Antibody design against an HTH hxlR-type domain-containing protein

The target, possibly one domain of the full protein: MTIYEKGPVCPVATTVNLIGSKWKLLILRELLTKTMRFKELERNIEGISQKMLTQDLRKLEQDGIVIRTVYAEVPPRVEYSLSELGETLRPIIHELRSWGLDYLELEKTQNVPNSK

The starting antibody Fv: VH: EVQLVESGAEVKKPGASVKVSCKASGYDFDNHGIHWVRQAPGQRLEWMGWIYPQVGFAKYSQKFQDRVTITRDTSASTAYMELSSLRSEDTAIYYCARLSRYTTTSGGTTTHIVLDYWGQGTLVTVSS VL: QSALTQPASVSGSPGQSITISCTGTSSDVGYDDSVSWFQQHPGKAPKLMLYDASIRPSGVSSRFSGSKSGNTASLTISGLQAEDEADYYCSSTTVYPIEVFGGGTKLTVL

The two are predicted to dock like this:
């Protein structure tokens, strides 16, 4: 297959392809706080299945955003952390949170109980 | 055991380009970023940019972004910094430094970002 | 924002303690504990002395300590020795991976 090198690359679409799912964004939110094990992520991300978590962690690892570390202990300890590339996403996650907080505040002002 | 060995000193004329290499050993090159920092005579340390070797993703200082390119060759465990359109004020020692990121406690609350190992520096002299 | 502010020089006698300040903004030094300190002897590469404002790497003397309050980080060297005479730089991460350095402080041991 010939390598196809041309055409405009949409920067937003590039970011969406890398991190643009609910589960990937929530995984990133958790790993920005600390290194975690699989079960910690599963517990902290309400509604995620083991299948979804496994798939998205694998994709994030393949894309160089997440590091999976295996410690040679008995039993083996496996941890997930952000790579240096993943850490560059911190401002994006912060802006998502900031925008979401503003939207939640809008909902409060529009959801004033109707006394009529 | 961690070592960063840079290429030898260079003398360049204004308008030329220079490419400094930084060969890493003693660790997993792919998973530790390489920063480039320069120091002109009698001046402060000045950050130029960074690369994450696994994917080759780089970011640059706004000051240098139009003239600097940072690359790597993962099979050679080597990073490169190329500075173009050289001027006399680019005379400086150019350092590479390894970045490490780790947590102070097992699964703990603090993540550290550290320039823990430095190359010996490469003197680049720009004179007519 | 540009550089972190350090005093140009400090001096002390052998056995004394000295403190070097590093002042930034709420966007760098004041944002979190991502402050590092480097020692640089003439003709040598910088050496990491402290990271995360106060943590010593393995092999760094306990005479070196650090703290941070608000937008100012401090490096304290106790029990000054002649070999401590060097330039000292602080650095902070603004938005990862961007590093900002202080102007450097020349320490003279009298």
């Amino acid at each position: 297959m010939t390598i196809y090198e041309k055409g405009p690359v949409c920067p937003v679409a590039t970011t969406v392809n890398l991190i643009g799912s609910k589960w990937k964004l929530l995984i990133l939110r958790e790993l920005l706080t600390k290194t975690m094990r699989f079960k910690e992520l599963e517990r902290n991300i309400e509604g995620i299945s083991q299948k979804m978590l496994t798939q998205d962690l694998r994709k994030l690892e393949q894309d160089g955003i997440v590091i999976r570390t295996v410690y040679a202990e008995v039993p083996p300890r496996v941890e997930y952390s952000l790579s240096e590339l993943g850490e560059t996403l911190r401002p994006i996650i912060h802006e998502l949170r900031s925008w979401g907080l503003d939207y939640l505040e809008l909902e409060k002002t529009q959801n004033v109980p109707n006394s009529k | 055991e961690v070592q960063l060995v840079e290429s030898g000193a260079e003398v360049k004329k204004p308008g030329a380009s220079v490419k400094v290499s930084c060969k890493a050993s003693g660790y997993d090159f792919d998973n530790h970023g390489i920063h480039w920092v320069r120091q002109a005579p009698g001046q402060r340390l000045e950050w130029m940019g960074w690369i994450y070797p696994q994917v080759g993703f780089a970011k640059y200082s706004q000051k240098f972004q139009d003239r600097v390119t940072i690359t790597r060759d993962t099979s050679a465990s080597t990073a490169y910094m190329e500075l173009s359109s050289l001027r006399s004020e680019d005379t400086a020692i150019y350092y590479c430094a390894r970045l490490s990121r780790y947590t102070t406690t097992s699964g703990g609350t603090t993540t550290h970002i550290v320039l823990d190992y430095w190359g010996q520096g490469t003197l680049v002299t720009v004179s007519s | 924002q540009s550089a972190l502010t350090q005093p140009a020089s400090v001096s002390g006698s052998p056995g004394q303690s000295i403190t070097i300040s590093c002042t930034g903004t709420s966007s760098d030094v004041g944002y979190d504990d991502s402050v590092s300190w480097f020692q640089q002897h003439p003709g040598k590469a910088p050496k990491l002395m402290l990271y995360d404002a106060s943590i010593r790497p393995s092999g760094v003397s306990s005479r070196f300590s650090g703290s941070k309050s608000g937008n100012t980080a401090s490096l304290t060297i106790s029990g000054l020795q002649a070999e401590d005479e060097a330039d000292y730089y602080c650095s902070s991460t603004t938005v990862y991976p961007i590093e900002v350095f202080g102007g450097g402080t020349k320490l003279t041991v009298l």

The site centers on a helix bearing target residues E84, L85, E87 and T88, with L82 and S83 just before it. Binder residues carry HC or LC, for heavy or light chain, and all others belong to the target. Numbering is sequential along each chain. The structures and binding effects, however plausible, are computed and have not been measured. Each step is compared with the working design, the best so far.

1. Q: HC G108, in CDR-H3, has no steady contact with the target. What does HC G108->R do?

A: It is predicted to bind more tightly and becomes the working design. The arginine only grazes T33, but HC T111 now rests against E87, so the benefit may come indirectly from a repositioned loop.

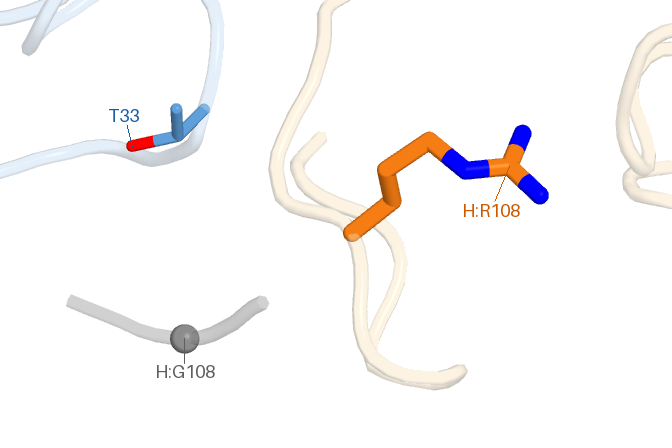
HC G108->R near T33, with the old binder overlaid on the new pose; close-ups show old side chains in gray, new ones in orange and target residues in blue. Each close-up shows one of several predicted models, with close polar atoms joined by dashes; the text goes by what most predictions agree on, which may be fewer bonds.

2. Q: HC V55 in CDR-H2 lies against L85, and LC P97 in CDR-L3 brushes T88. How do HC V55->A and LC P97->L fare together?

A: The pair is computed to be unfavorable and is dropped. The leucine reaches E84 and T88, but the alanine scarcely meets L85, and HC W50 and LC Y96 lose their hydrogen bonds to E84. Thinner hydrophobic cover on L85 may contribute.

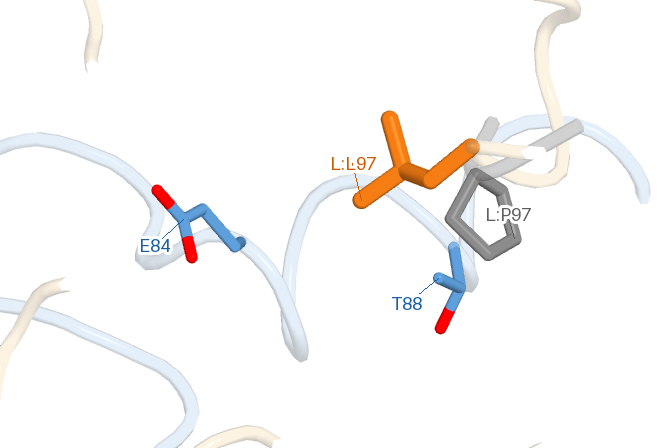
LC P97->L with E84 and T88.

3. Q: In CDR-H3, HC L99 touches E84, HC R101 hydrogen-bonds to the L82 backbone, and HC T111 touches E87. What follows from HC L99->Y, HC R101->F and HC T111->E?

A: This variant is expected to be a weaker binder and is set aside. The pose shifts, the rings lie against E84, and the new glutamate finds no steady partner. Phenylalanine also meets E87 but cannot bond to L82. Losing a positive charge while adding a negative one probably suits this acidic patch poorly.

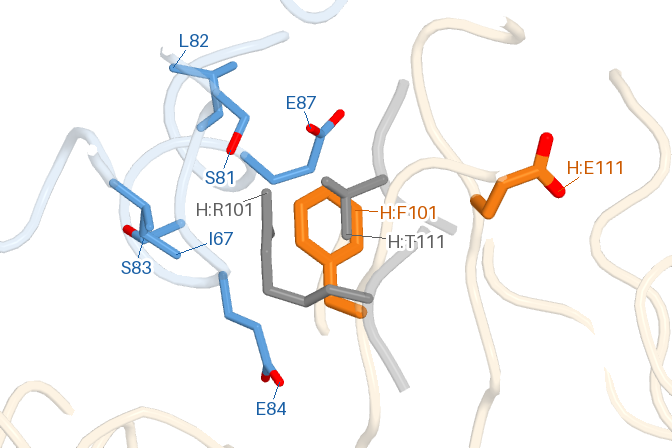
HC R101->F and HC T111->E with L82, E84 and E87.

4. Q: LC P97 makes only light contact with T88. What about LC P97->L alone?

A: The change is computed to be favorable and is kept. Leucine packs against E84 and T88, while HC N31 reaches I67, HC Y52 reaches G64, and HC Q54 hydrogen-bonds to the E61 backbone. This broader fit apparently outweighs the hydrogen bonds to E84 lost by HC W50 and LC Y96. It also points to HC V55->A as the liability in step 2.

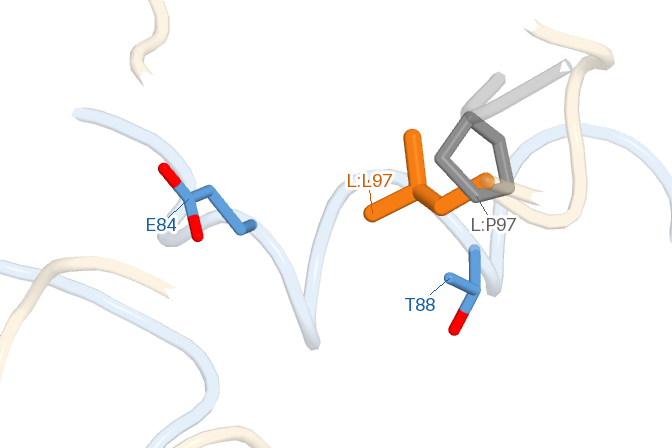
LC P97->L beside E84 and T88.

5. Q: HC R101 bonds to the L82 backbone and forms a salt bridge with E87, while LC Y96 leans on P91. What happens with HC R101->K and LC Y96->G?

A: The variant is predicted to bind more tightly, and both changes carry forward. Lysine keeps the hydrogen bond and salt bridge, while glycine just skims T88. The contacts do not explain the gain, and neither change can be credited alone.

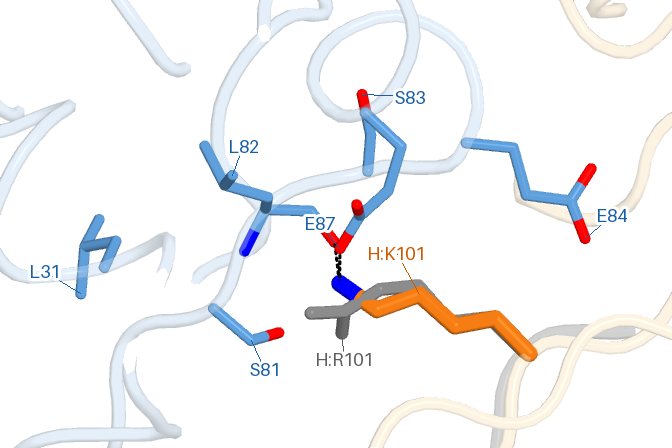
HC R101->K with L82, E84 and E87.

6. Q: HC L99 touches E84, HC R108 grazes K34, and LC V95 sits against P91. How do HC L99->S, HC R108->G and LC V95->Y turn out?

A: Together they are expected to give a stronger binder, the new working design. Serine hydrogen-bonds to E84, tyrosine lies against R90, and the restored glycine has no steady contact, undoing step 1. A hydroxyl plausibly suits the E84 carboxylate better than leucine does, though its share is not isolated.

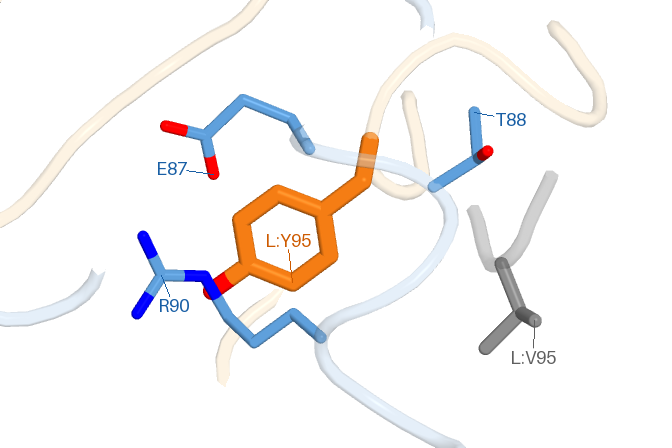
LC V95->Y with E87, T88 and R90, the old binder overlaid on the new pose.

7. Q: HC Y52, in CDR-H2, spans G64, S83, E84 and L85. What is the effect of HC Y52->T?

A: It is predicted to bind far more weakly and is discarded. Threonine retains only L85. New contacts from HC Q54 to G64 and HC T109 to T33 apparently cannot replace the ring's broad surface.

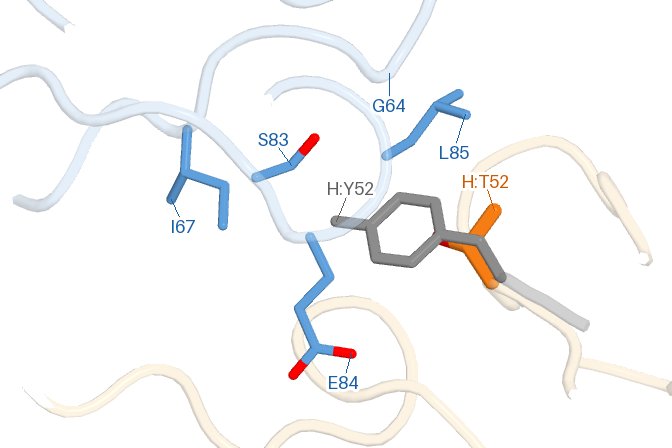
HC Y52->T with G64, S83, E84 and L85.

8. Q: HC F57 in CDR-H2 covers L85, and HC S99 bonds to E84. What comes of HC F57->D with HC S99->R?

A: The pair is computed to be highly unfavorable and is not kept. No reliable pose emerges, so the new contacts are unknown. Aspartate is a poor partner for leucine, and arginine may be too long for the serine's space despite its suitable charge.

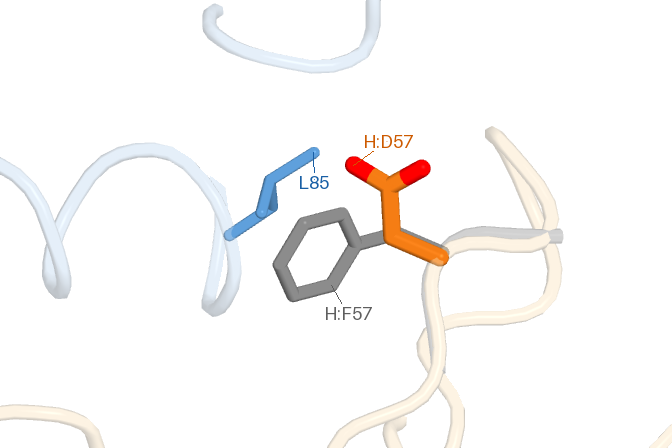
HC F57->D near L85, with the variant placed on the earlier design's pose.

9. Q: HC W50, in CDR-H2, rests on E84. How does HC W50->H compare?

A: A weaker binder is expected, so tryptophan stays. Histidine has no steady target contact, although HC Q54 gains a hydrogen bond to the G64 backbone. The smaller ring probably falls short of E84.

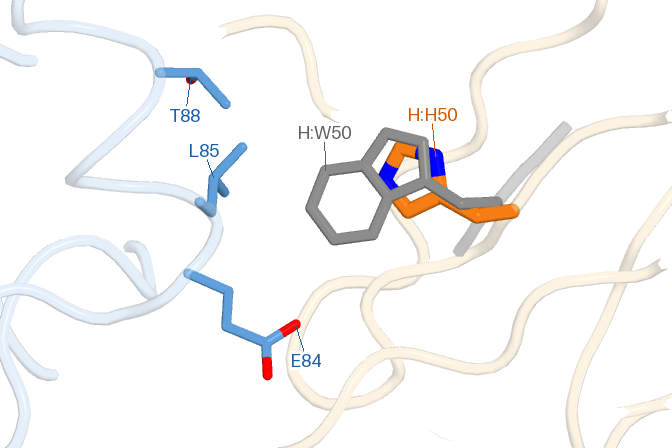
HC W50->H with E84, L85 and T88.

10. Q: HC N31 in CDR-H1 touches I67, HC S99 bonds to E84, and LC Y95 touches R90. What do HC N31->D, HC S99->W and LC Y95->S produce?

A: The variant is predicted to bind much more weakly and is dropped. Aspartate keeps I67, serine brushes P91, and tryptophan presses on E84 in a shifted pose. HC H35 gains a hydrogen bond to E84, but the backbones of HC G33 and HC S100 lose theirs. The bulky ring may be displacing the glutamate.

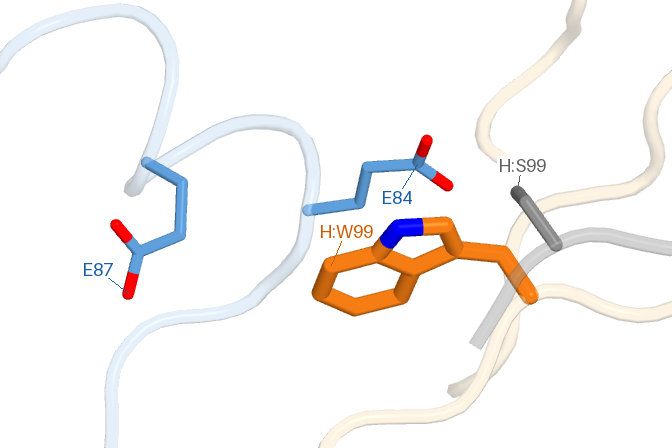
HC S99->W with E84 and E87.

11. Q: LC Y95 lies along R90. What does LC Y95->I do?

A: Predicted binding is about the same, and the working design stands. Isoleucine settles against P91 instead, suggesting that either contact serves.

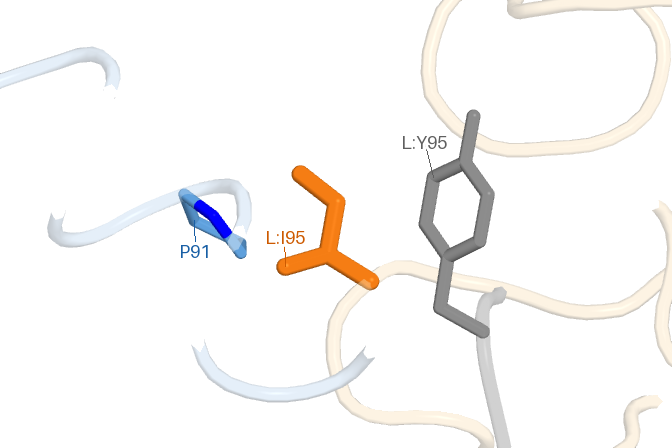
LC Y95->I near P91, the old binder overlaid on the new pose.

12. Q: HC H32 grazes E84, which accepts hydrogen bonds from HC S99 and the HC S100 backbone. What about HC H32->N, HC S99->N and HC S100->A?

A: The set is computed to be strongly unfavorable and is discarded. HC N32 still grazes E84 and HC N99 bonds to it, but HC A100 loses contact and HC K101 loses its salt bridge with E87. Keeping a donor seems insufficient when the surrounding geometry is disturbed.

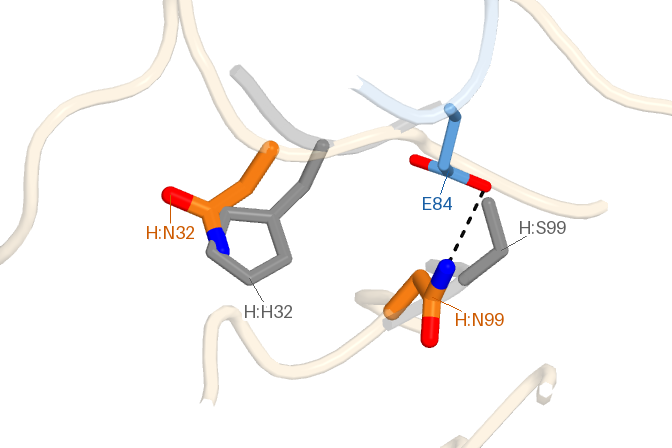
HC S99->N and HC H32->N with E84.

13. Q: HC K101 engages the L82 backbone and E87. What follows from HC K101->Y?

A: A far weaker binder is expected, and lysine remains. Tyrosine lies against E84 and E87 but makes neither the hydrogen bond nor the salt bridge, and LC Y95 leaves R90. As step 3 suggested, a ring seems a poor substitute for a positively charged donor here.

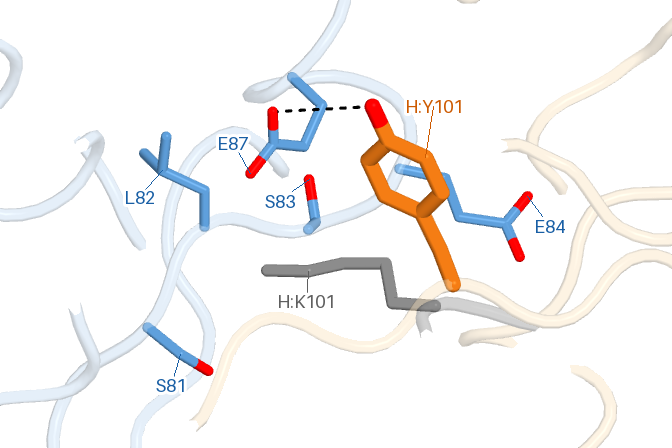
HC K101->Y with L82, E84 and E87.

14. Q: HC Q54 in CDR-H2 bonds to the E61 backbone, and LC Y95 touches R90. How do HC Q54->N and LC Y95->S fare?

A: The pair is computed to be roughly neutral and is not adopted. Asparagine merely brushes G64, and serine P91, so both original contacts look dispensable.

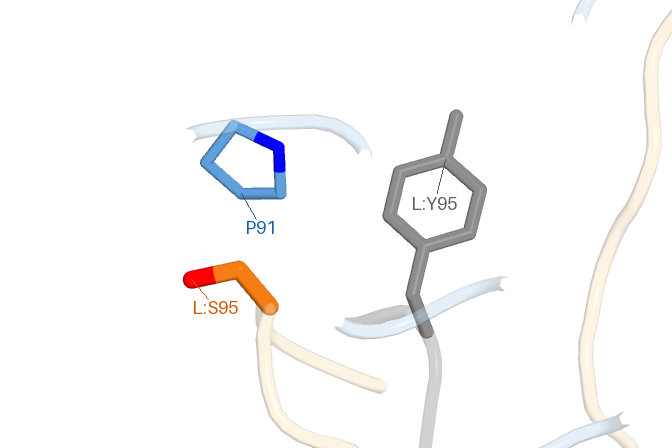
LC Y95->S near P91, the old binder overlaid on the new pose.

15. Q: HC Y52 covers G64 and S83 through L85, and HC Q54 bonds to E61. What happens with HC Y52->G and HC Q54->E?

A: The variant is predicted to bind far more weakly and is set aside. It has no dependable pose. Given step 7, losing the ring could be enough, though a negative charge near E61 may add repulsion.

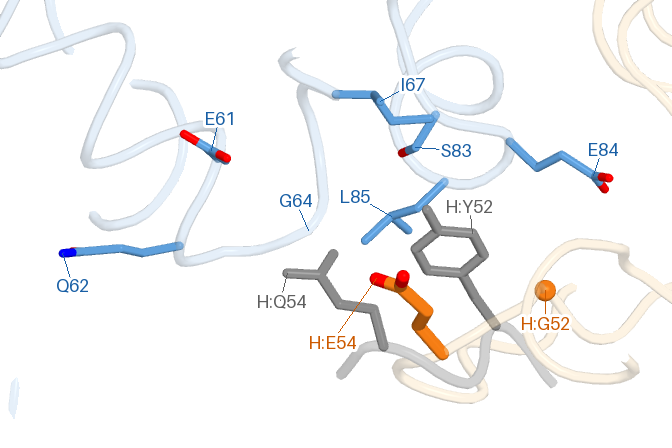
HC Y52->G and HC Q54->E with E61, G64, S83, E84 and L85.

16. Q: HC T111 sits against E87. What is the result of HC T111->Y?

A: Expected binding is essentially unchanged, so threonine stays. Tyrosine hydrogen-bonds to T35 instead, apparently an even trade.

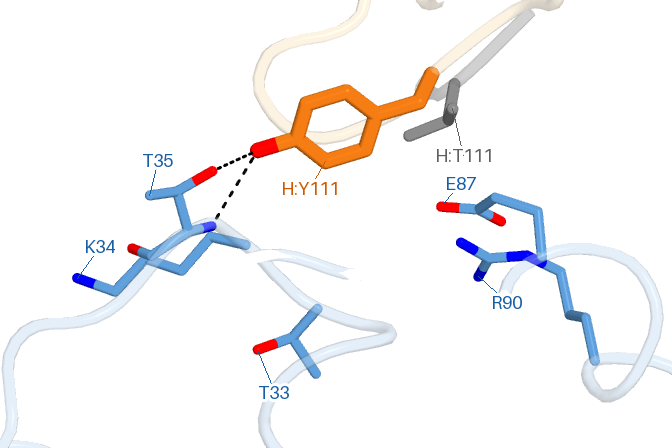
HC T111->Y with T35, E87 and R90.

17. Q: HC V55 lightly touches Q62, D63, G64 and L85. What does HC V55->H do?

A: The change is computed to be very unfavorable and is dropped. Histidine packs against L85, but HC Q54 loses its bond to E61. Since step 14 tolerates that loss, crowding or polarity is a likelier cause. With alanine also disfavored, valine's size seems well matched.

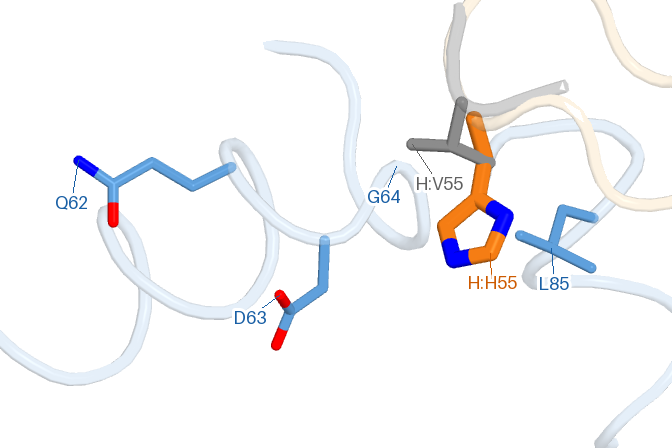
HC V55->H with Q62, D63, G64 and L85.

The best design overall comes from step 6: VH: EVQLVESGAEVKKPGASVKVSCKASGYDFDNHGIHWVRQAPGQRLEWMGWIYPQVGFAKYSQKFQDRVTITRDTSASTAYMELSSLRSEDTAIYYCARSSKYTTTSGGTTTHIVLDYWGQGTLVTVSS VL: QSALTQPASVSGSPGQSITISCTGTSSDVGYDDSVSWFQQHPGKAPKLMLYDASIRPSGVSSRFSGSKSGNTASLTISGLQAEDEADYYCSSTTYGLIEVFGGGTKLTVL

It differs from the start by HC L99->S, HC R101->K, LC V95->Y, LC Y96->G and LC P97->L. It is predicted to bind far more tightly, with a confidently modelled interface.

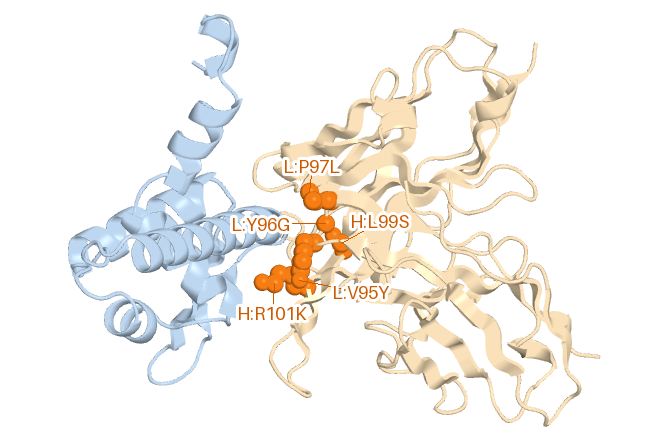
The final complex, with the target pale blue, the binder pale orange and the changed side chains as orange spheres.

What does this target want? The predictions favor surrounding E84 with hydrogen-bond donors, here a small serine at HC 99 and the backbones of HC G33 and HC S100, and placing a positively charged donor at HC 101 for E87 and the L82 backbone. They favor large aromatics at HC 50 and HC 52, hydrophobic cover near L85 from HC V55 and probably HC F57, and leucine at LC 97 against T88. LC 95 is permissive, and HC 54 and HC 111 allow some variation.

They argue against shrinking the CDR-H2 rings, putting a ring at HC 101, or swapping HC V55 for alanine or histidine. Larger residues at HC 99 and added negative charges also look worth avoiding, though these appear only in combination with other changes.